How does a small helical protein hold a surface that is both positively charged and greasy? On this target, a bacterial toxin of the BrnT family, arginines and lysines surround strands bearing nonpolar side chains. A partner has to cover the nonpolar patch while accommodating the charges around it.

Target sequence: MEKITRFEWDARNVGHIARHGVRPEETEEAFFGGPLFRRARKSLKAVFGRTDAGRYLFVVFVVKPGGVVRVVTARDMTAAERRYYRRDKEGLRDAEERVAGV

The starting binder has 86 residues and meets the target with its first and third helices: EDEDEEEDIVISKVERFADFISYLMQQNEKGGKGDKSRSIKEMEKAVAKVMEKLKKEIEASGSEEAVEIFEDFVGFFKDLIEDIFN

Here is the predicted structure of the unmutated complex.
């Protein structure tokens, strides 16, 4: 994955995520807090991640040239999404433990 | 420059679609406790209806690329829902 160099925020996307009770700072934290990235074939992408305070966020974003991330929306995960996230992360841990045992 | 306006159109529709999916998932958690497969089928019907409406709005913009991007993201959500439920 291309390195994230900065985040693009303006009144439009800040205002949109505020409707879900999410701040830009929390959204940025989700990209580095146990992120599970899911990608569409084009430039649009999604991440399931945890904030520093432990919130479970779902974030939709685009990656612009130079590793610039523009957030489209961010919200708390639903209960079903949290179950999916935990299942995938547990599966990933099992694989990492197996590799580390080598 | 002109690319920014096309991105705004697609982003707006993705926002509305993503919000709609969240609403449907919340309703599914509240409502049908007895038969999840029927609840999922009804959710899929509602998703298809909203997808077609938003796709037509993007088609009106005249951008073939914007339609492809939107459809790709809708496919992503459909796959994600399937994975979550299974």

All structures and outcomes here are computed, not measured, so even a plausible effect on binding is only a prediction. Each trial mutates the incumbent, the best binder so far, and is compared with it.

## Trial 1: positions 22 and 83

Suppose serine 22 to threonine and aspartate 83 to glutamate were present. Would the binder become a poorer one? No, it is predicted to be better.

In the first helix, Thr22 keeps serine's contact with target Arg75 and adds a hydrogen bond to it. In the third, the longer Glu83 keeps the salt bridge to target Arg38 and gains a hydrogen bond to target Tyr84. Either new bond could help, and both mutations carry forward.

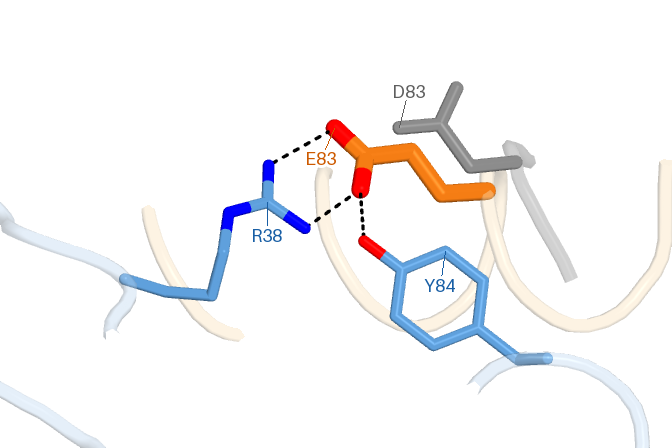
Aspartate 83 to glutamate beside target Arg38 and Tyr84, with the old side chain gray, the new one orange and target residues blue. Here and below, any dashes link polar atoms that lie close in one sampled model; the text follows the consensus of the predictions, so the two can differ.

## Trial 2: positions 29 and 76

Would glutamate 29 to aspartate with phenylalanine 76 to methionine tighten or loosen the predicted grip? Neither, likely.

The shorter Asp29 gives up hydrogen bonds to the backbone of target Ala79 and Ala80. Met76 still lies against target Arg38, Arg39 and Ala40 but leaves Ala46. New packing by binder Ile69 and Leu80 may compensate. The incumbent stays.

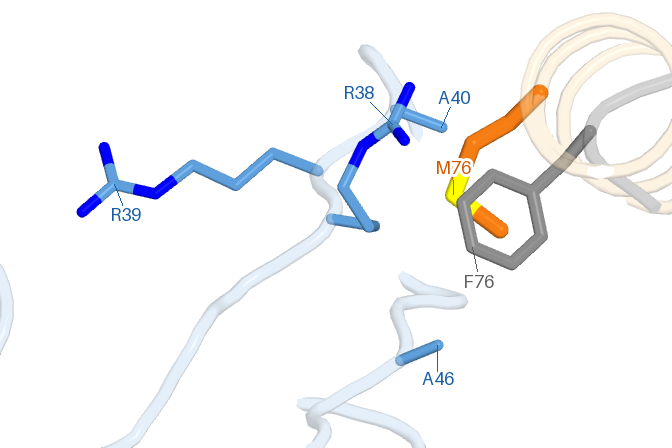
Phenylalanine 76 to methionine, with target Arg38, Arg39, Ala40 and Ala46.

## Trial 3: positions 80 and 83

Gain, loss or no change from leucine 80 to valine with glutamate 83 to histidine? A large predicted loss.

The variant has no reliable bound arrangement, so only the old contacts offer clues. Valine may be too short to replace leucine against target Phe48, Phe58 and Tyr84, and histidine lacks the negative charge that pairs with target Arg38. Both are dropped.

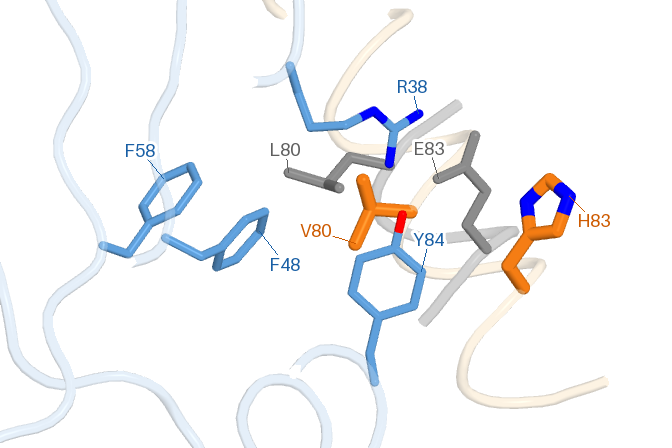
Leucine 80 to valine and glutamate 83 to histidine, with target Arg38, Phe48, Phe58 and Tyr84.

## Trial 4: positions 7 and 85

Would glutamate 7 to tyrosine with phenylalanine 85 to isoleucine be a gain or a loss for binding? A loss, as modelled.

Tyr7 trades a salt bridge with target Lys64 for a hydrogen bond to target Ser43 and packing against Val62. Near the binder's other end, Ile85 loses the ring's contact with target Ala80. Either the charge or the ring may be missed, and neither mutation stays.

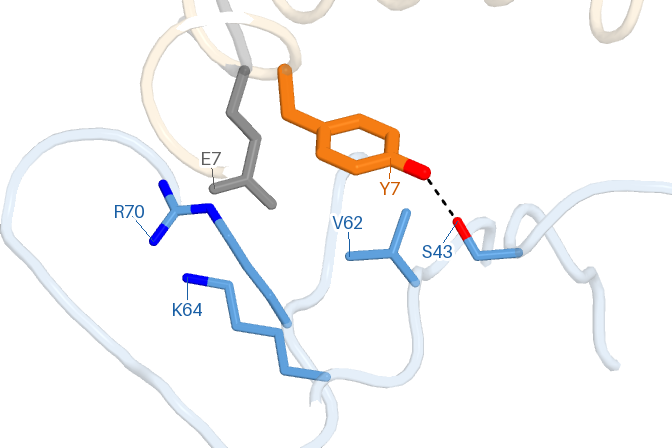
Glutamate 7 to tyrosine among target Ser43, Val62, Lys64 and Arg70.

## Trial 5: position 68

Tighter or looser binding after glutamate 68 to glutamine? Looser, the prediction says.

Glutamine is similar in size but neutral. The salt bridge to target Lys42 disappears, and binder Asp72, a turn along the third helix, also lets go of that lysine. Negative charge here probably helps hold the target's basic loop. Glu68 is retained.

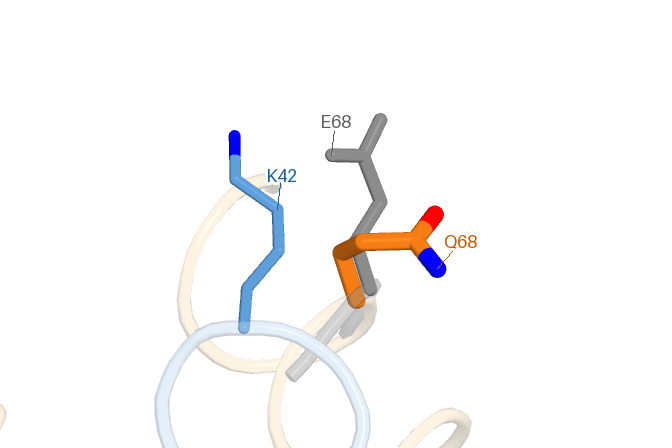
Glutamate 68 to glutamine next to target Lys42.

## Trial 6: positions 26, 76 and 85

With glutamine 26 to arginine, phenylalanine 76 to methionine and phenylalanine 85 to tyrosine, is the variant an improvement or a regression? A predicted improvement.

Where Gln26 makes no lasting contact, the long Arg26 donates a hydrogen bond to the backbone of target Asp76. Met76 keeps target Arg38 and Ala40 while releasing Arg39 and Ala46, and Tyr85 preserves the contact with target Ala80. The arginine is a tempting explanation, but it is not tested alone. All three join the incumbent.

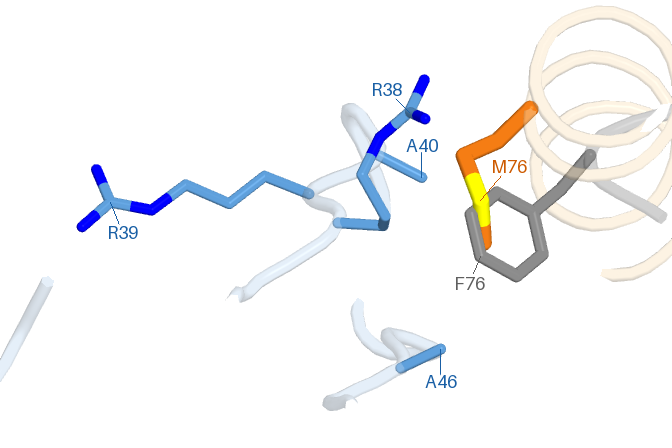
Phenylalanine 76 to methionine near target Arg38, Arg39, Ala40 and Ala46.

## Trial 7: position 31

Suppose glycine 31 to alanine were present. Would binding suffer? No, it is expected to be about as good as before.

Neither residue at this loop position steadily touches the target. Hydrogen bonds from binder Asp19 to target His20 and from binder Arg26 to target Asp76 lapse, suggesting that neither is essential. Gly31 stays.

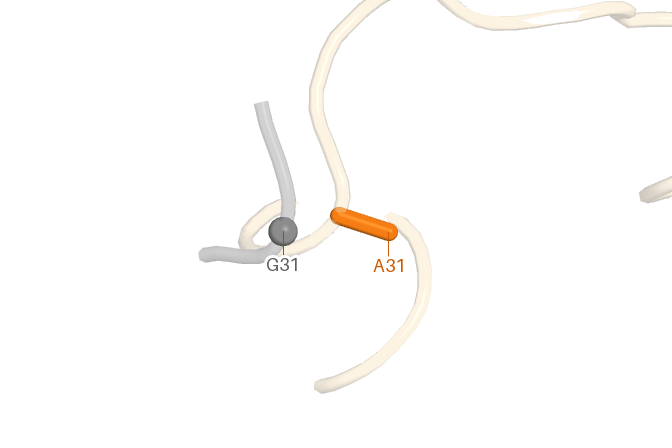
Glycine 31 to alanine, with no target residue close enough to draw.

## Trial 8: positions 19, 29 and 68

Would aspartate 19 to methionine, glutamate 29 to tyrosine and glutamate 68 to glutamine tighten or loosen the grip? Loosen it greatly, by prediction.

No convincing complex emerges. The mutations remove acids that engage target His20, the backbone of Ala79 and Ala80, and Lys42, respectively. Gln68 is already unfavorable alone, and losing more negative charge against a basic surface may compound that. None is kept.

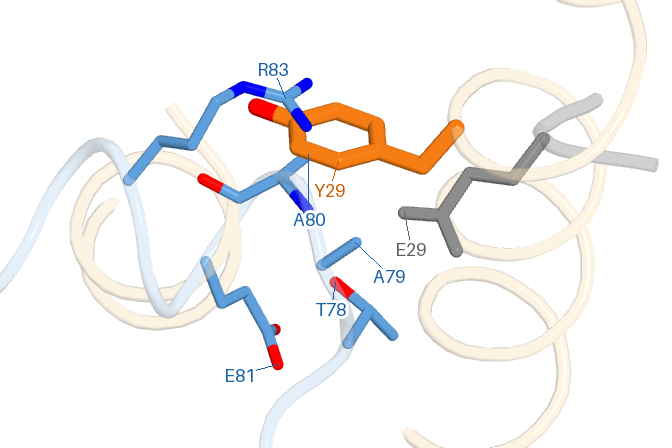
Glutamate 29 to tyrosine, laid onto the earlier design's pose beside target Thr78, Ala79, Ala80, Glu81 and Arg83.

## Trial 9: positions 73 and 83

Gain, loss or no change from phenylalanine 73 to leucine with glutamate 83 to aspartate? A large computed loss.

Leu73 still meets target Leu44 but no longer reaches Val60. Asp83 keeps the salt bridge to target Arg38 but loses the hydrogen bond to Tyr84, and several first-helix contacts vanish too. Since the starting binder docks with Asp83, poorer filling of the nonpolar patch is a plausible contributor. Both are discarded.

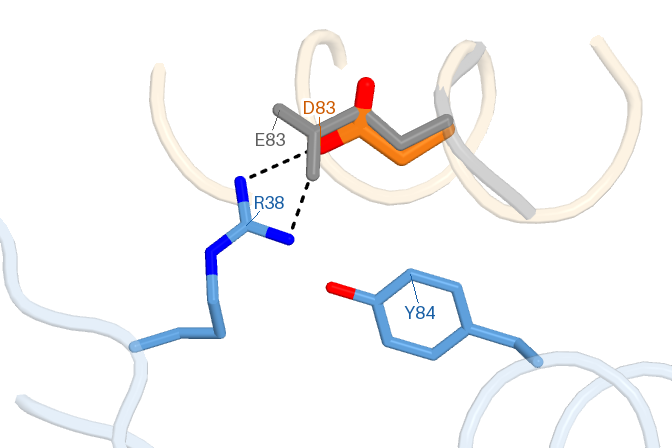
Glutamate 83 to aspartate beside target Arg38 and Tyr84.

## Trial 10: positions 25, 80 and 84

Would methionine 25 to glutamate, leucine 80 to tryptophan and isoleucine 84 to lysine be a gain or a loss? A severe predicted loss.

The variant finds no dependable placement. Glu25 would put an acid where methionine rests on target Thr78 and Glu81. Trp80 may crowd target Phe48 and Tyr84, and Lys84 would bring charge to a nonpolar contact with target Ala80 and Tyr84. Any could be responsible, and the incumbent stands.

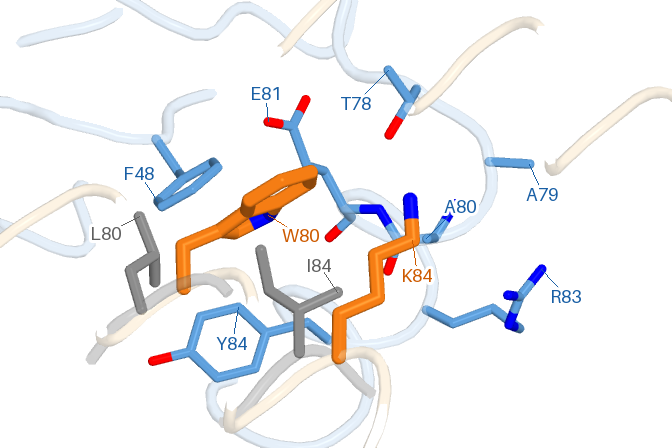
Leucine 80 to tryptophan and isoleucine 84 to lysine, laid onto the earlier design's pose near target Phe48, Ala80, Glu81 and Tyr84.

## Trial 11: positions 10 and 68

Tighter or looser binding after valine 10 to leucine with glutamate 68 to aspartate? Tighter, as computed.

The contacts do not explain it. Leu10 loses valine's faint touch on target Leu44, and Asp68 only grazes target Lys42. Unlike glutamine, however, aspartate keeps the negative charge, which may matter more than a direct salt bridge. Both mutations carry forward.

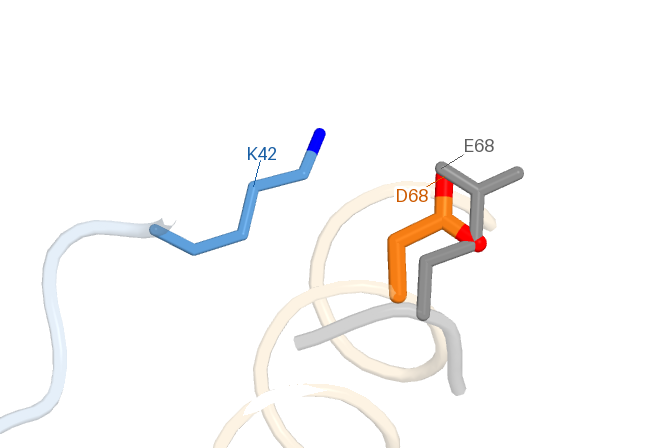
Glutamate 68 to aspartate next to target Lys42.

## Trial 12: position 84

Is the isoleucine 84 to phenylalanine variant an improvement or a regression? A predicted regression.

The ring keeps target Tyr84 and reaches Phe48 and Glu81, but leaves Ala80. Touching more residues need not mean fitting better: a compact aliphatic side chain may suit this space more than a broad, rigid ring. Ile84 remains.

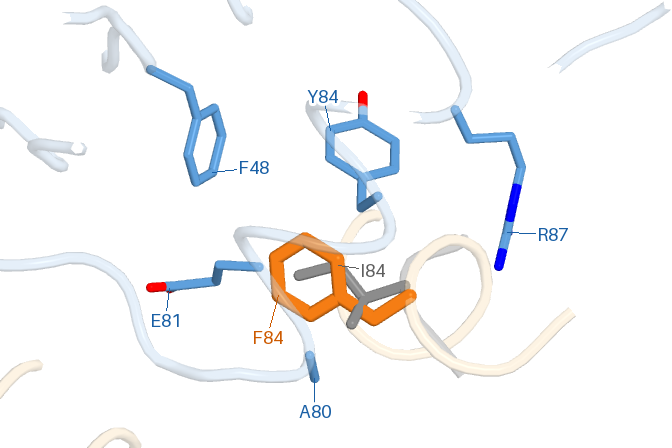
Isoleucine 84 to phenylalanine among target Phe48, Ala80, Glu81, Tyr84 and Arg87.

## Trial 13: positions 14 and 29

Suppose valine 14 to alanine and glutamate 29 to aspartate were present. Would the binder become a poorer one? Yes, it is predicted to be far poorer.

No trustworthy docked structure results. Alanine would remove much of the packing against target Leu44 and Val72, and aspartate may fall short of the backbone of target Ala79 and Ala80. Asp29 is tolerated in trial 2, so suspicion leans toward Ala14, though the background differs. Neither is adopted.

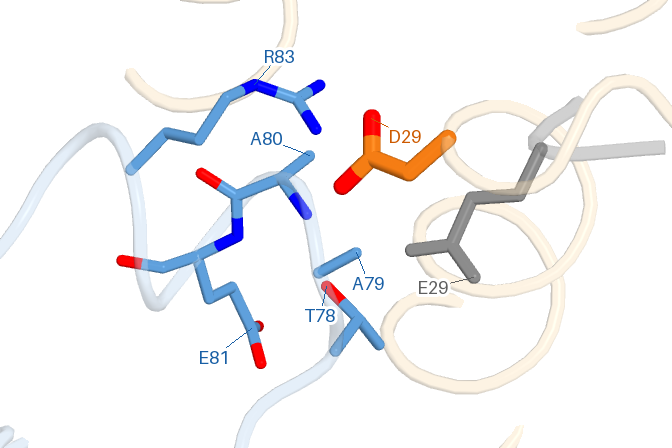
Glutamate 29 to aspartate, laid onto the earlier design's pose beside target Thr78, Ala79, Ala80, Glu81 and Arg83.

## Trial 14: positions 72 and 73

Would aspartate 72 to histidine with phenylalanine 73 to tyrosine tighten or loosen the modelled grip? Loosen it sharply.

The bound arrangement becomes uncertain. Histidine replaces a carboxylate that accepts hydrogen bonds from the backbone of target Arg41 and Lys42. Tyrosine brings a hydroxyl to the greasy patch at target Leu44 and Val60, where it may lack a partner. Both are set aside.

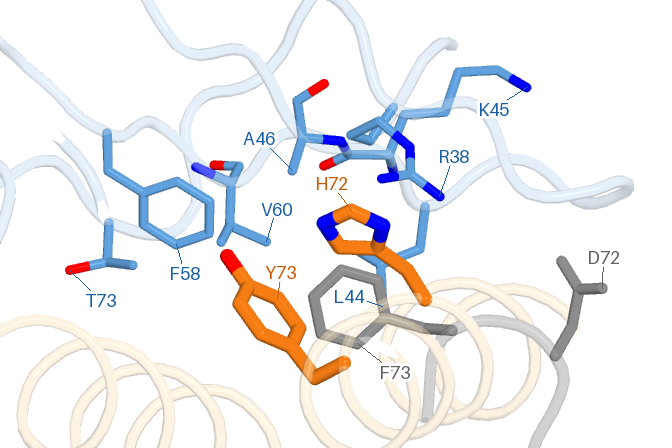
Aspartate 72 to histidine and phenylalanine 73 to tyrosine, laid onto the earlier design's pose near target Arg38, Leu44, Phe58 and Val60.

## Trial 15: position 8

Gain, loss or no change from aspartate 8 to serine? No change is predicted.

The salt bridge to target Arg12 dwindles to a glancing contact. This pair lies near the start of the binder's first helix, where water may compete with it and leave little net benefit. Asp8 stays.

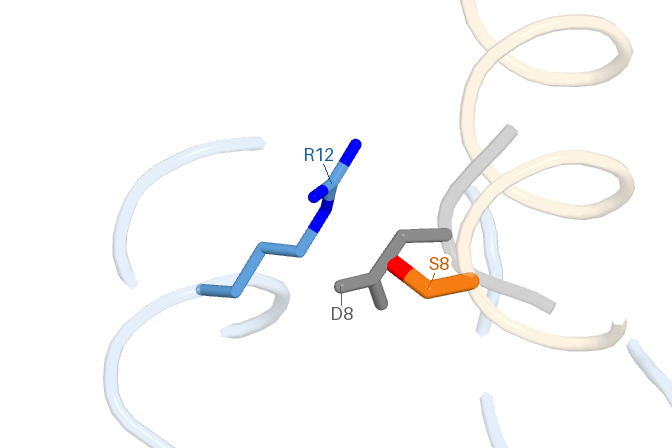
Aspartate 8 to serine beside target Arg12.

## Trial 16: position 18

Would alanine 18 to isoleucine be a gain or a loss for binding? A predicted gain.

In the first helix, alanine only brushes target Thr73. Isoleucine packs against it and extends to target Phe58 and Val60, probably filling spare room over the nonpolar strands. Binder Met25 and Arg26 also regain contacts with target Thr78 and Asp76, although Arg26 now sits near the like charge of target Arg75. Ile18 joins the incumbent.

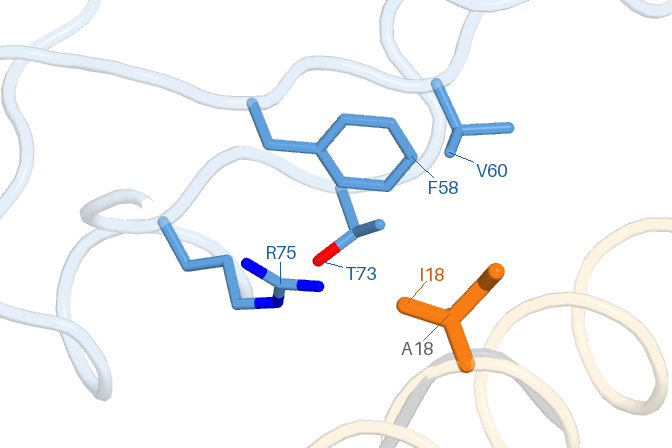
Alanine 18 to isoleucine among target Phe58, Val60, Thr73 and Arg75.

## Trial 17: position 79

Tighter or looser binding after aspartate 79 to arginine? Neither, really, in the prediction.

Asp79 hardly meets target Arg38, and arginine makes no stable contact. Even a charge reversal seems tolerable at a position so little engaged. The incumbent is unchanged.

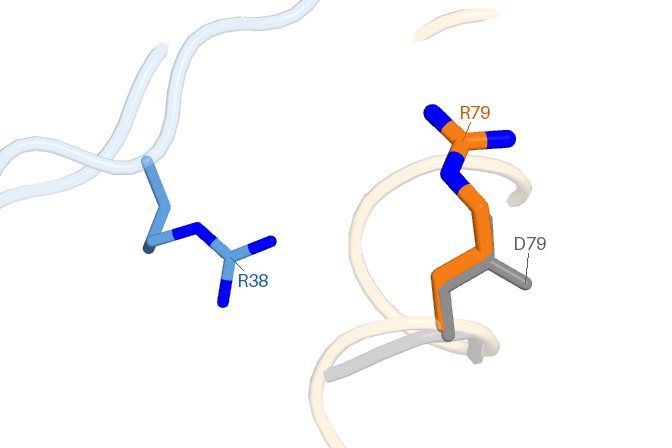
Aspartate 79 to arginine near target Arg38.

## Trial 18: positions 18, 72 and 85

With isoleucine 18 to valine, aspartate 72 to glutamate and tyrosine 85 to phenylalanine, is the variant an improvement or a regression? A computed regression.

Val18 keeps target Thr73 but loses Phe58 and Val60. Glu72 preserves the backbone hydrogen bonds to target Arg41 and Lys42, and Phe85 still rests on target Ala80, while binder Met76 slips off target Ala40. Reduced packing at position 18 would fit trial 16, but is not isolated here. None is kept.

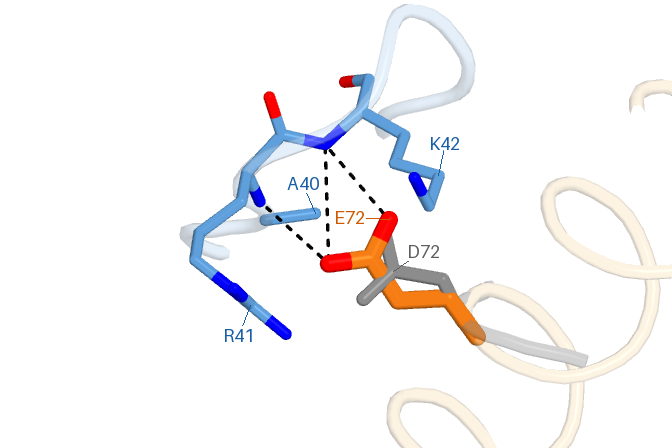
Aspartate 72 to glutamate beside target Ala40, Arg41 and Lys42.

## What the predictions favor

The best design is that of trial 16, predicted to bind far better than the start through a confidently modelled interface. It carries Leu10, Ile18, Thr22, Arg26, Asp68, Met76, Glu83 and Tyr85.

Final sequence: EDEDEEEDILISKVERFIDFITYLMRQNEKGGKGDKSRSIKEMEKAVAKVMEKLKKEIEASGSEEAVDIFEDFVGMFKDLIEEIYN

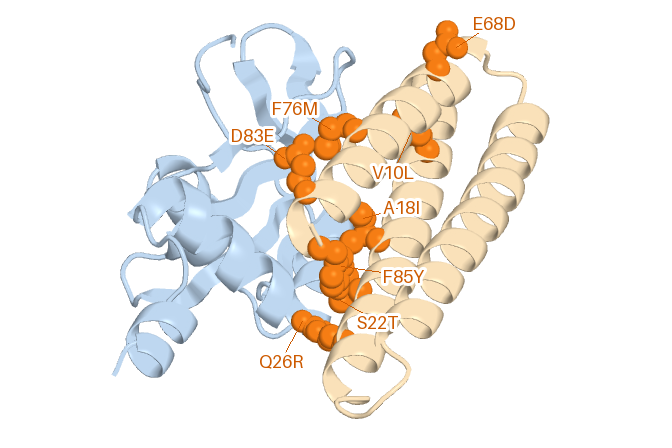
The final complex, with the target pale blue, the binder pale orange and side chains that differ from the start as orange spheres.

The predictions favor a well-fitted nonpolar center. Binder Val14, Ile18, Phe73 and Phe77 cover target Leu44, Phe58, Val60 and Val72, while binder Leu80 and Ile84 sit against target Tyr84 and its neighbors. Size appears to matter in both directions: isoleucine beats alanine at binder position 18 and phenylalanine at 84.

Around that center, they favor acids on the binder: at 68 and 72 for the target's Arg41 and Lys42 loop, and glutamate at 83 for target Arg38 and Tyr84. Binder Thr22 and Arg26 add hydrogen bonds to target Arg75 and Asp76, and an aromatic at 85 covers target Ala80, though their separate contributions are unknown. Binder positions 8, 31 and 79 tolerate the changes tried.

The predictions argue against neutralizing binder position 68 or putting phenylalanine at 84. Less certainly, because the evidence comes from combined mutations, they argue against shrinking binder residues 14, 18, 73 or 80, removing the acids at 72 or 83, and crowding the nonpolar center with bulky or polar groups.